A lone tryptophan sits among the helices of the bacterial flagellar secretion chaperone FliS, the target here. The binder is a 70-residue minibinder with three helices. All structures and binding outcomes below are computer predictions, not measurements.

Target: MAFNQNIAQEYNRNKILTASPAELTLMLYEGAIKFCNIAIVAIEKKDYEKANINIKKAENIITEFKVTLNHKYAVAEDFEKIYDYIYSLLVEANMNKDTEVLNRALDEIRGMRDTWKEVMKRAKSTNQ

Starting binder: MPPSARRPRRRLQRILQRIEELEERAERSGGEEAKRLMEEVRQALEEILGAVSSSDRMVRFFLRIFGLDQ

In silico complex, binder last:
């Protein structure tokens, strides 16, 4: 099933408008993962235009995460360092069309997605 | 991966490990100590959640990047 069209249908406008900040963050992690996977396949097929488009979409998501951090909280600095690292990997991967570097970026994004899911799960448990 | 390379997630993992340790201590504790430990856990999780800003900006960004804006 084609992920691009199904993502647009599954991300119903009303659902997005009512999503919590944590839910939006999770959805954006999933989007970045998808864009990286599309770019990996594109590089393997030597479709460098498609790879560039999709890597830049992932970069834009990472940039948005960074610029929206609330530095009132000390942990925001930890997130910022992680996002800077991921961004640097995405830029290098795109510059060199290097799937090995892109897979490293993807692994870091997946790690953050999984970490975020755990935070959400624990937060719900502790509020009961 | 080079030995000198540091994973940026290591600091965040230590924070989560401490939260897990506090939860385990609370399970072994009773009464006011357990309540105090779980309040500390809840506060730590709220700090992580709070660091992720919620705004109309992020909603608008989401709609734009997925082509859902009109």
């Amino acid at each position: 099933m084609a992920f691009n069209q199904n993502i647009a249908q599954e991300y119903n406008r009303n659902k997005i408008l009512t999503a919590s900040p944590a839910e939006l963050t999770l959805m954006l992690y999933e989007g970045a993962i998808k864009f990286c996977n599309i770019a990996i396949v594109a590089i393997e097929k030597k479709d460098y235009e498609k790879a560039n488009i999709n890597i830049k979409k992932a970069e834009n998501i990472i940039t948005e995460f960074k610029v929206t951090l609330n530095h009132k909280y000390a942990v925001a600095e930890d997130f910022e360092k992680i996002y800077d690292y991921i961004y640097s990997l995405l830029v290098e991967a795109n510059m060199n069309k290097d799937t090995e570097v892109l897979n490293r970026a993807l692994d870091e994004i997946r790690g953050m997605r999984d970490t975020w899911k755990e935070v959400m799960k624990r937060a719900k448990s502790t509020n009961q | 991966m080079p030995p000198s390379a540091r994973r940026p997630r290591r600091r965040l993992q230590r924070i989560l490990q401490r939260i897990e340790e506090l939860e385990e201590r609370a399970e072994r504790s009773g009464g006011e100590e357990a309540k105090r430990l779980m309040e500390e856990v809840r506060q730590a999780l709220e700090e992580i959640l709070g660091a992720v800003s919620s705004s109309d900006r992020m909603v608008r960004f989401f709609l734009r990047i997925f082509g859902l804006d009109q």

Each candidate is compared with the parent sequence, the best design so far. Mutated residues belong to the binder, and the residues they contact belong to FliS.

## Candidate 1

Problem: Leu16 grazes Thr115 and Val119, while Leu63 rests on Arg13 and Ile16. Do Leu16 to Ala and Leu63 to His help or hurt?

Solution: They hurt predicted binding. The complex cannot be modelled confidently, so lost hydrophobic contact is only a guess at the cause.

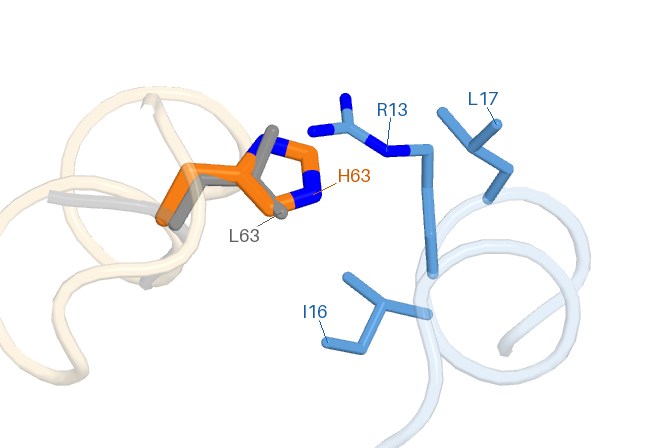
Leu63 to His near Arg13, Ile16 and Leu17, with the old side chain gray, the new one orange and target residues blue. Only one of the repeated predictions is pictured each time, with dashes for its possible hydrogen bonds; the description keeps to bonds found in a majority of the models.

## Candidate 2

Problem: Leu45, in helix 2, lies against Val119 and Arg122. Is Leu45 to Ile tolerated?

Solution: Yes, with predicted affinity about unchanged. Isoleucine meets Arg122, Ala123 and Thr126, apparently an even trade.

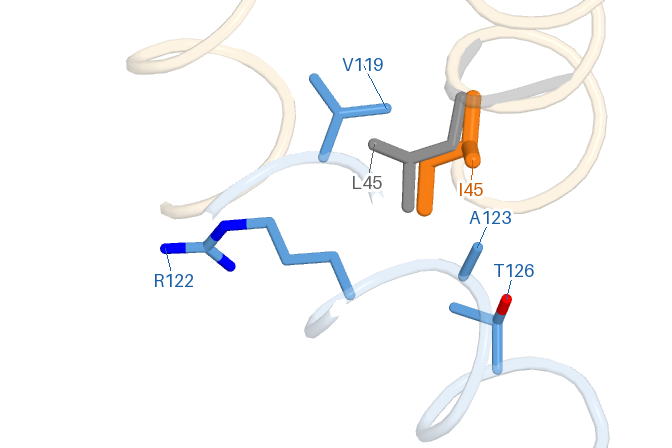
Leu45 to Ile beside Val119, Arg122, Ala123 and Thr126.

## Candidate 3

Problem: Pro8 contacts Lys81 and Ile82; Val59 skims Ile16, Leu17 and Leu24. With Pro8 to Phe and Val59 to Tyr, would the binder hold more firmly?

Solution: No, about as firmly in the model. Phe8 adds Asp78 and Tyr59 settles on Ile16 and Leu17, without evident benefit.

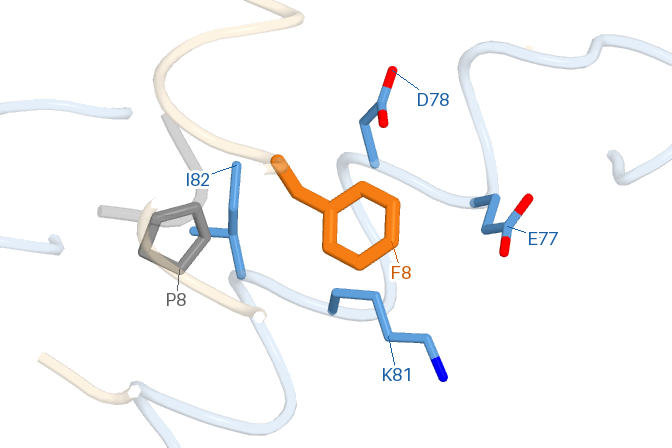
Pro8 to Phe near Asp78, Lys81 and Ile82, with the old binder laid onto the new pose.

## Candidate 4

Problem: Arg7 has no steady partner, and Ile65 touches Lys57 and Ile61. If Arg7 to Val and Ile65 to Leu are the only differences, does binding stay the same?

Solution: Yes, roughly, as computed. Val7 stays unengaged, and the similarly hydrophobic Leu65 keeps both contacts and adds Phe35.

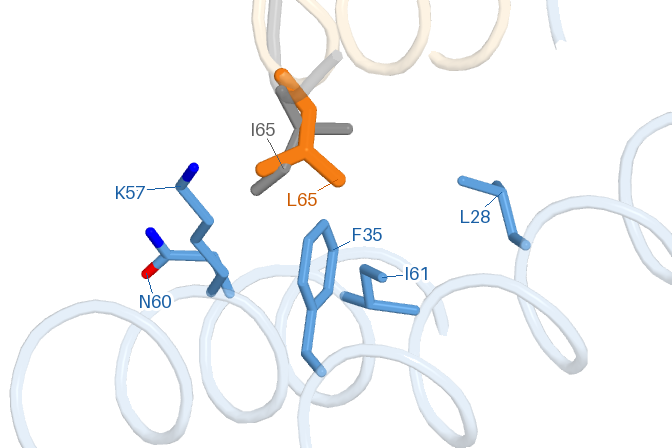
Ile65 to Leu near Phe35, Lys57 and Ile61.

## Candidate 5

Problem: Gly50 brushes Asn70 and Tyr73; Asp69 brushes Arg13. Do Gly50 to Ile and Asp69 to Trp send binding up, down or leave it flat?

Solution: Flat, by prediction. Ile50 leans on Tyr73, but Trp69 hardly engages, so much of the added bulk probably goes unused.

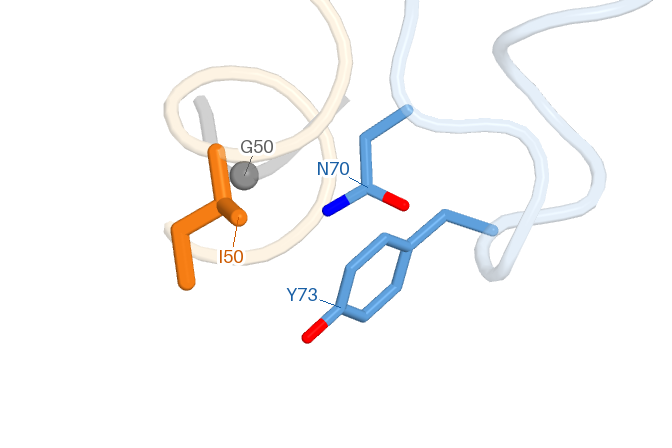
Gly50 to Ile beside Asn70 and Tyr73.

## Candidate 6

Problem: In helix 3, Arg57 forms a salt bridge with Glu64, and Val59 makes only glancing contacts. Would ordering Arg57 to Trp with Val59 to Ile give a better binder?

Solution: No, a predicted equivalent. The bridge disappears while Ile59 meets Leu24; either both matter little or they cancel.

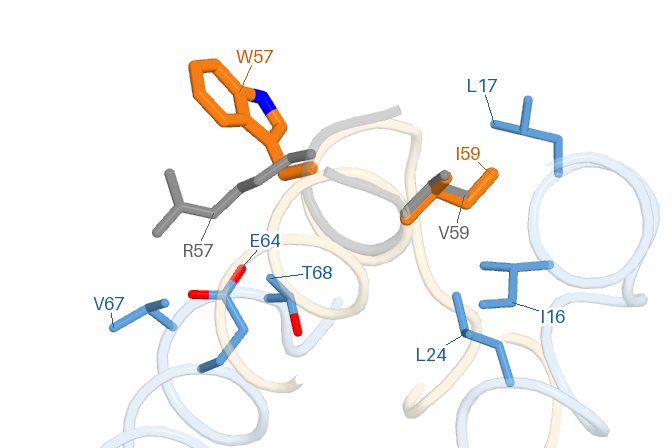
Arg57 to Trp and Val59 to Ile near Leu24 and Glu64.

## Candidate 7

Problem: Met58, in helix 3, presses on Leu28 and Thr68. Does Met58 to Gly help or hurt?

Solution: It helps predicted binding greatly, and this becomes the parent sequence. Gly58 only skims Leu24 and Glu64, while binder Pro8 and Arg11 gain packing on Asp78. Methionine may crowd this spot, so that removing it lets the binder seat better.

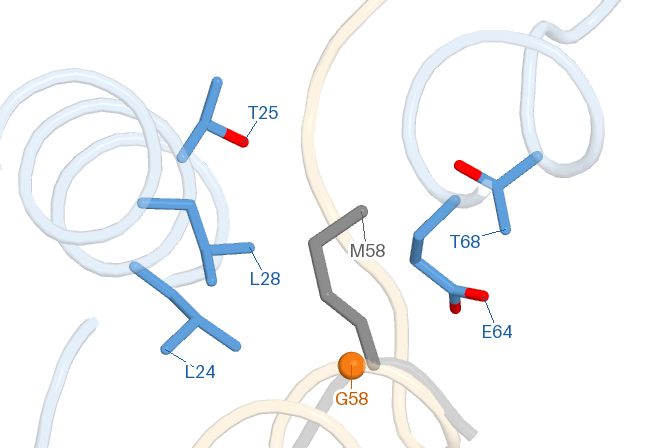
Met58 to Gly near Leu24, Leu28, Glu64 and Thr68.

## Candidate 8

Problem: In helix 1, Arg9 now rests on Ile82 and Glu20 grazes Arg122. Are Arg9 to Leu and Glu20 to Asp tolerated?

Solution: No, predicted affinity falls sharply. Leu9 keeps Ile82 and Asp20 gains a salt bridge with Arg122, so the contacts do not explain the loss.

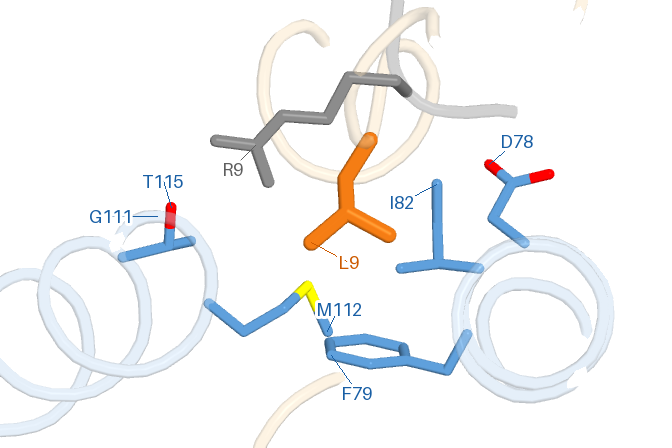
Arg9 to Leu near Ile82, Gly111 and Met112.

## Candidate 9

Problem: Val52 touches Phe79 and Trp116, while Phe61 covers Leu28, Asn60, Ile61 and Glu64. With Val52 to Leu and Phe61 to Asn, would the binder hold more firmly?

Solution: No, far less firmly in the model. Leu52 adds Thr25, Phe65 and Tyr83, but Asn61 offers only a hydrogen bond to Glu64, and binder Ser54 loses its bonds to Thr25. The missing ring or crowding by leucine could be responsible.

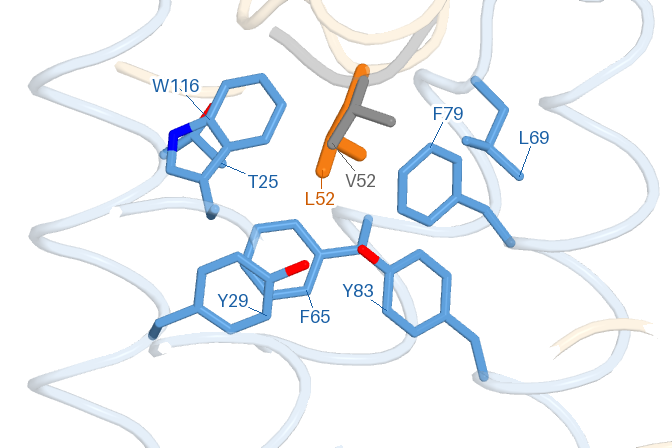
Val52 to Leu among Thr25, Phe65, Phe79, Tyr83 and Trp116.

## Candidate 10

Problem: Glu20 barely reaches Arg122, and Val52 ends helix 2 against Phe79 and Trp116. If Glu20 to Ala and Val52 to Asn are the only differences, does binding stay the same?

Solution: No, predicted binding increases, and both mutations join the parent sequence. Ala20 stays peripheral. Asn52 keeps the aromatic contacts and hydrogen bonds to Tyr29 and Tyr83. Satisfying their hydroxyl groups plausibly helps, though neither mutation is tried alone.

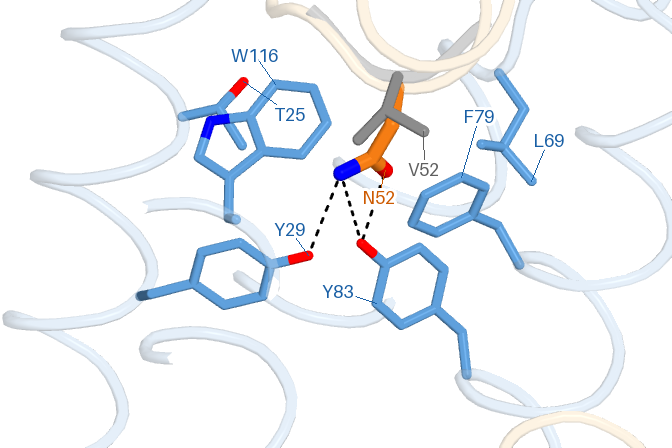
Val52 to Asn among Tyr29, Phe79, Tyr83 and Trp116.

## Candidate 11

Problem: Arg57 pairs with Glu64 and touches Thr68; Ile65 lies on Lys57. Up, down or flat for Arg57 to Glu with Ile65 to Ala?

Solution: Down, as computed. Both new residues hardly reach the target. Placing an acid near Glu64, losing the packing on Lys57, or both may be costly.

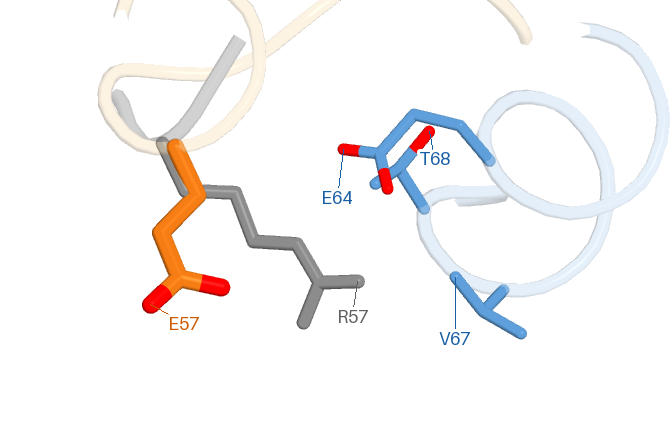
Arg57 to Glu near Glu64, Val67 and Thr68.

## Candidate 12

Problem: Ser53, in the loop between helices 2 and 3, rests on Pro21. Would ordering Ser53 to Pro give a better binder?

Solution: No, a worse one is predicted. Pro53 leaves Pro21 and merely brushes Thr25, Thr68 and Asn70. Its rigid ring may distort the turn.

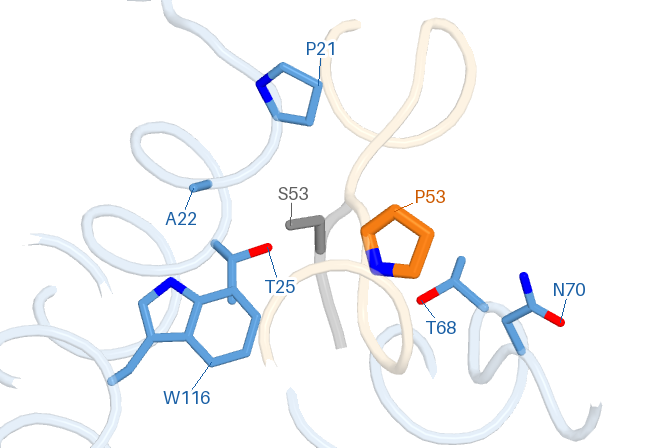
Ser53 to Pro near Pro21, Thr25, Thr68 and Asn70.

## Candidate 13

Problem: Leu37 has no steady partner, whereas Phe62 spans Ile16, Leu24, Met27 and Leu28. Do Leu37 to Ala and Phe62 to Ala help or hurt?

Solution: Neither, by prediction. Ala62 keeps only Ile16, but binder Phe66 picks up Ile16 and Leu28, perhaps compensating.

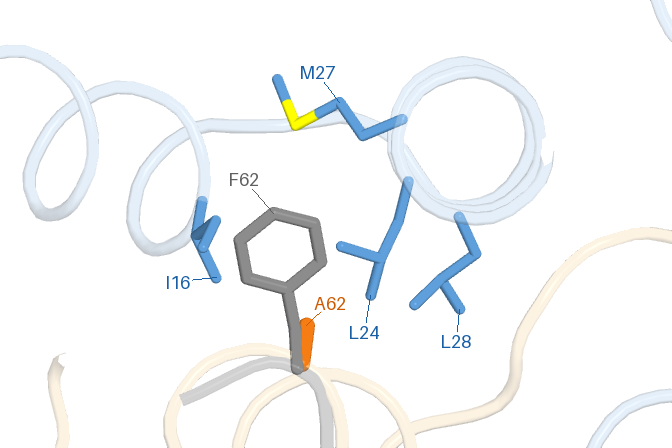
Phe62 to Ala near Ile16, Leu24, Met27 and Leu28.

## Candidate 14

Problem: Gly58 skims Leu24, and Ile65 contacts Lys57. Are Gly58 to Asp and Ile65 to Ala tolerated?

Solution: No, predicted affinity is lost. Asp58 brings negative charge close to Glu64, whose bridge with binder Arg57 breaks, and Ala65 disengages. Repulsion is plausible, but Ala65 also appears in the weaker candidate 11.

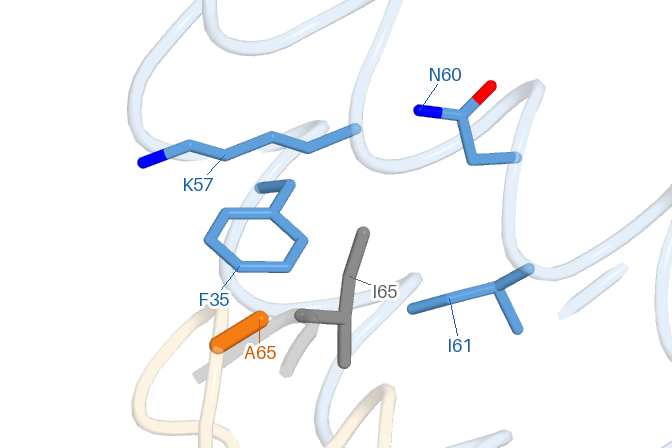
Ile65 to Ala near Phe35, Lys57 and Ile61.

## Candidate 15

Problem: Ile15 grazes Val75 and Asp78; loop residue Ser54 touches Leu24 and hydrogen bonds to Pro21 and Thr25. With Ile15 to Lys and Ser54 to Ala, would the binder hold more firmly?

Solution: Yes, more firmly in the model, and both enter the parent sequence. Lys15 lies on Val75. Ala54 keeps Leu24 and the backbone hydrogen bonds, suggesting the serine hydroxyl is dispensable. The credit cannot be divided.

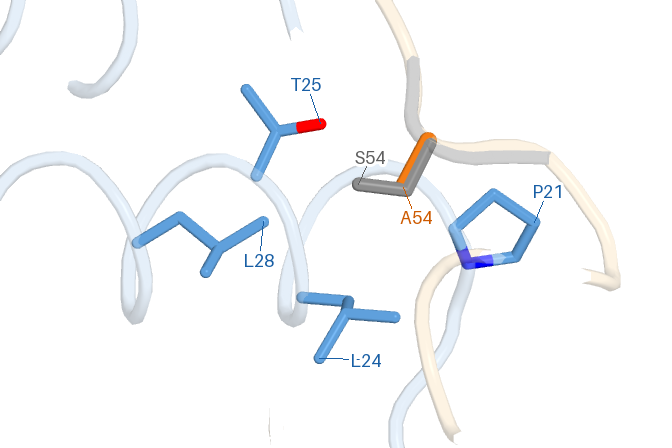
Ser54 to Ala beside Pro21, Leu24 and Thr25.

## Candidate 16

Problem: Arg9 now runs along Ile82, Gly111 and Met112 and forms a salt bridge with Glu108; Ser55 brushes Thr68. If Arg9 to Ala and Ser55 to Lys are the only differences, does binding stay the same?

Solution: No, predicted binding decreases. Lys55 hydrogen bonds to the Thr68 backbone, but Ala9 barely reaches Ile82. Losing arginine's length and charge is the likelier cause.

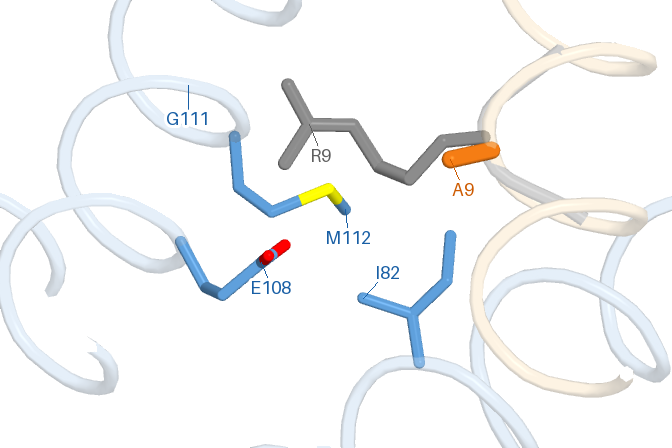
Arg9 to Ala near Ile82, Glu108, Gly111 and Met112.

## Candidate 17

Problem: Ser4 grazes Tyr85, and Arg7 has no steady partner. Up, down or flat for Ser4 to Thr with Arg7 to Glu?

Solution: Flat, as computed. Contacts are unchanged, probably because both positions are peripheral.

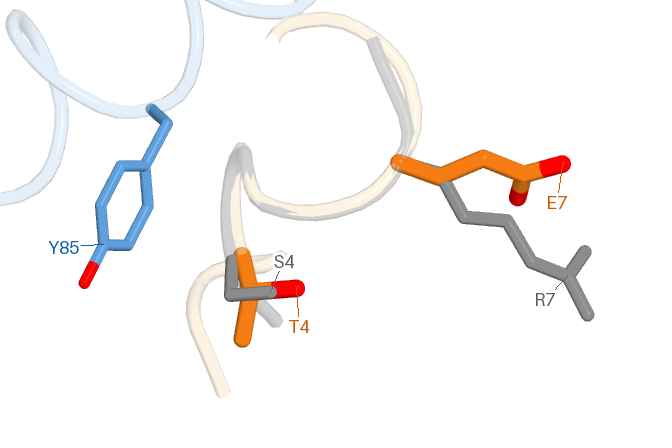
Ser4 to Thr and Arg7 to Glu, with target Tyr85.

## Candidate 18

Problem: Lys15 touches Val75, while Leu45 meets Val119, Arg122 and Ala123. Would ordering Lys15 to Gly with Leu45 to Phe give a better binder?

Solution: No, a predicted equivalent. Gly15 loses contact and Phe45 keeps Arg122 and Ala123. Position 45 seems to accept various hydrophobic shapes.

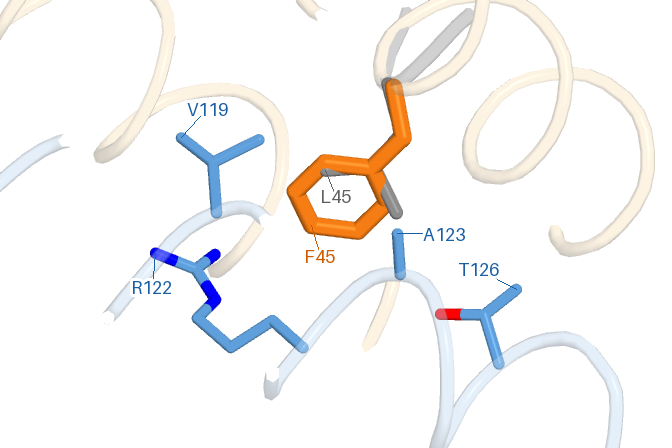
Leu45 to Phe beside Val119, Arg122, Ala123 and Thr126.

## Candidate 19

Problem: Glu23, in helix 1, forms a salt bridge with Arg122. Does Glu23 to Gln help or hurt?

Solution: Neither, by prediction. Gln23 hydrogen bonds to Arg122 and Thr126, which apparently substitutes for the charge pair.

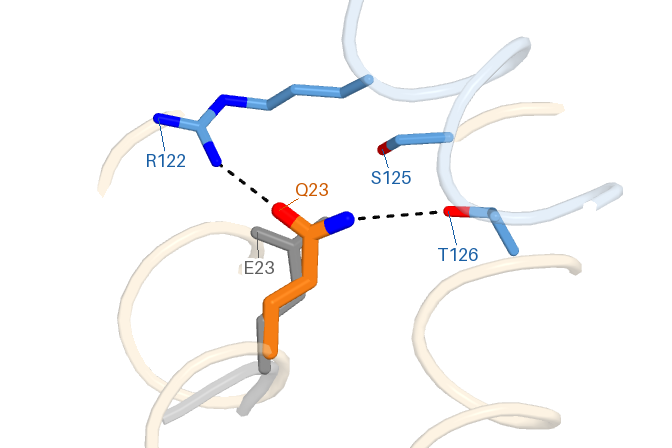
Glu23 to Gln near Arg122, Ser125 and Thr126.

## What FliS wants from a binder

The best design is candidate 15, predicted to bind far better than the start through a confidently modelled interface. It carries Ile15 to Lys, Glu20 to Ala, Val52 to Asn, Ser54 to Ala and Met58 to Gly.

Final binder: MPPSARRPRRRLQRKLQRIAELEERAERSGGEEAKRLMEEVRQALEEILGANSASDRGVRFFLRIFGLDQ

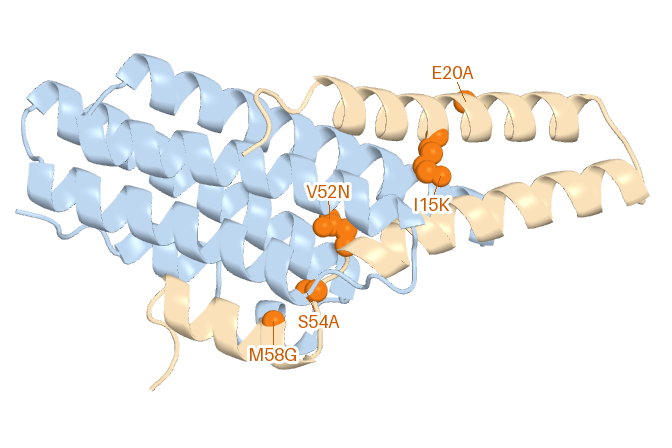
The final complex, with the target pale blue, the binder pale orange and changed side chains as orange spheres.

The predictions most clearly favor glycine over methionine at binder position 58, near target Leu24 and Glu64. From mutations made in pairs, they also favor asparagine at 52 to bond with target Tyr29 and Tyr83, alanine at 54 with its backbone bonded to Pro21 and Thr25, arginine at 9 toward Glu108, an aromatic ring at 61 over Leu28 and Ile61, and a sizeable hydrophobic residue at 65.

Binder Leu12, Ile48 and Leu49, never mutated, supply modelled hydrophobic contact with target Phe79, Trp116 and Val119. Binder positions 4, 7, 23, 45 and 59 appear permissive.

The predictions argue against proline at binder position 53 and, less certainly, against acids at 57 or 58 near target Glu64, or replacing binder Leu16 and Leu63 together. Extra contacts alone do not reliably improve predicted binding.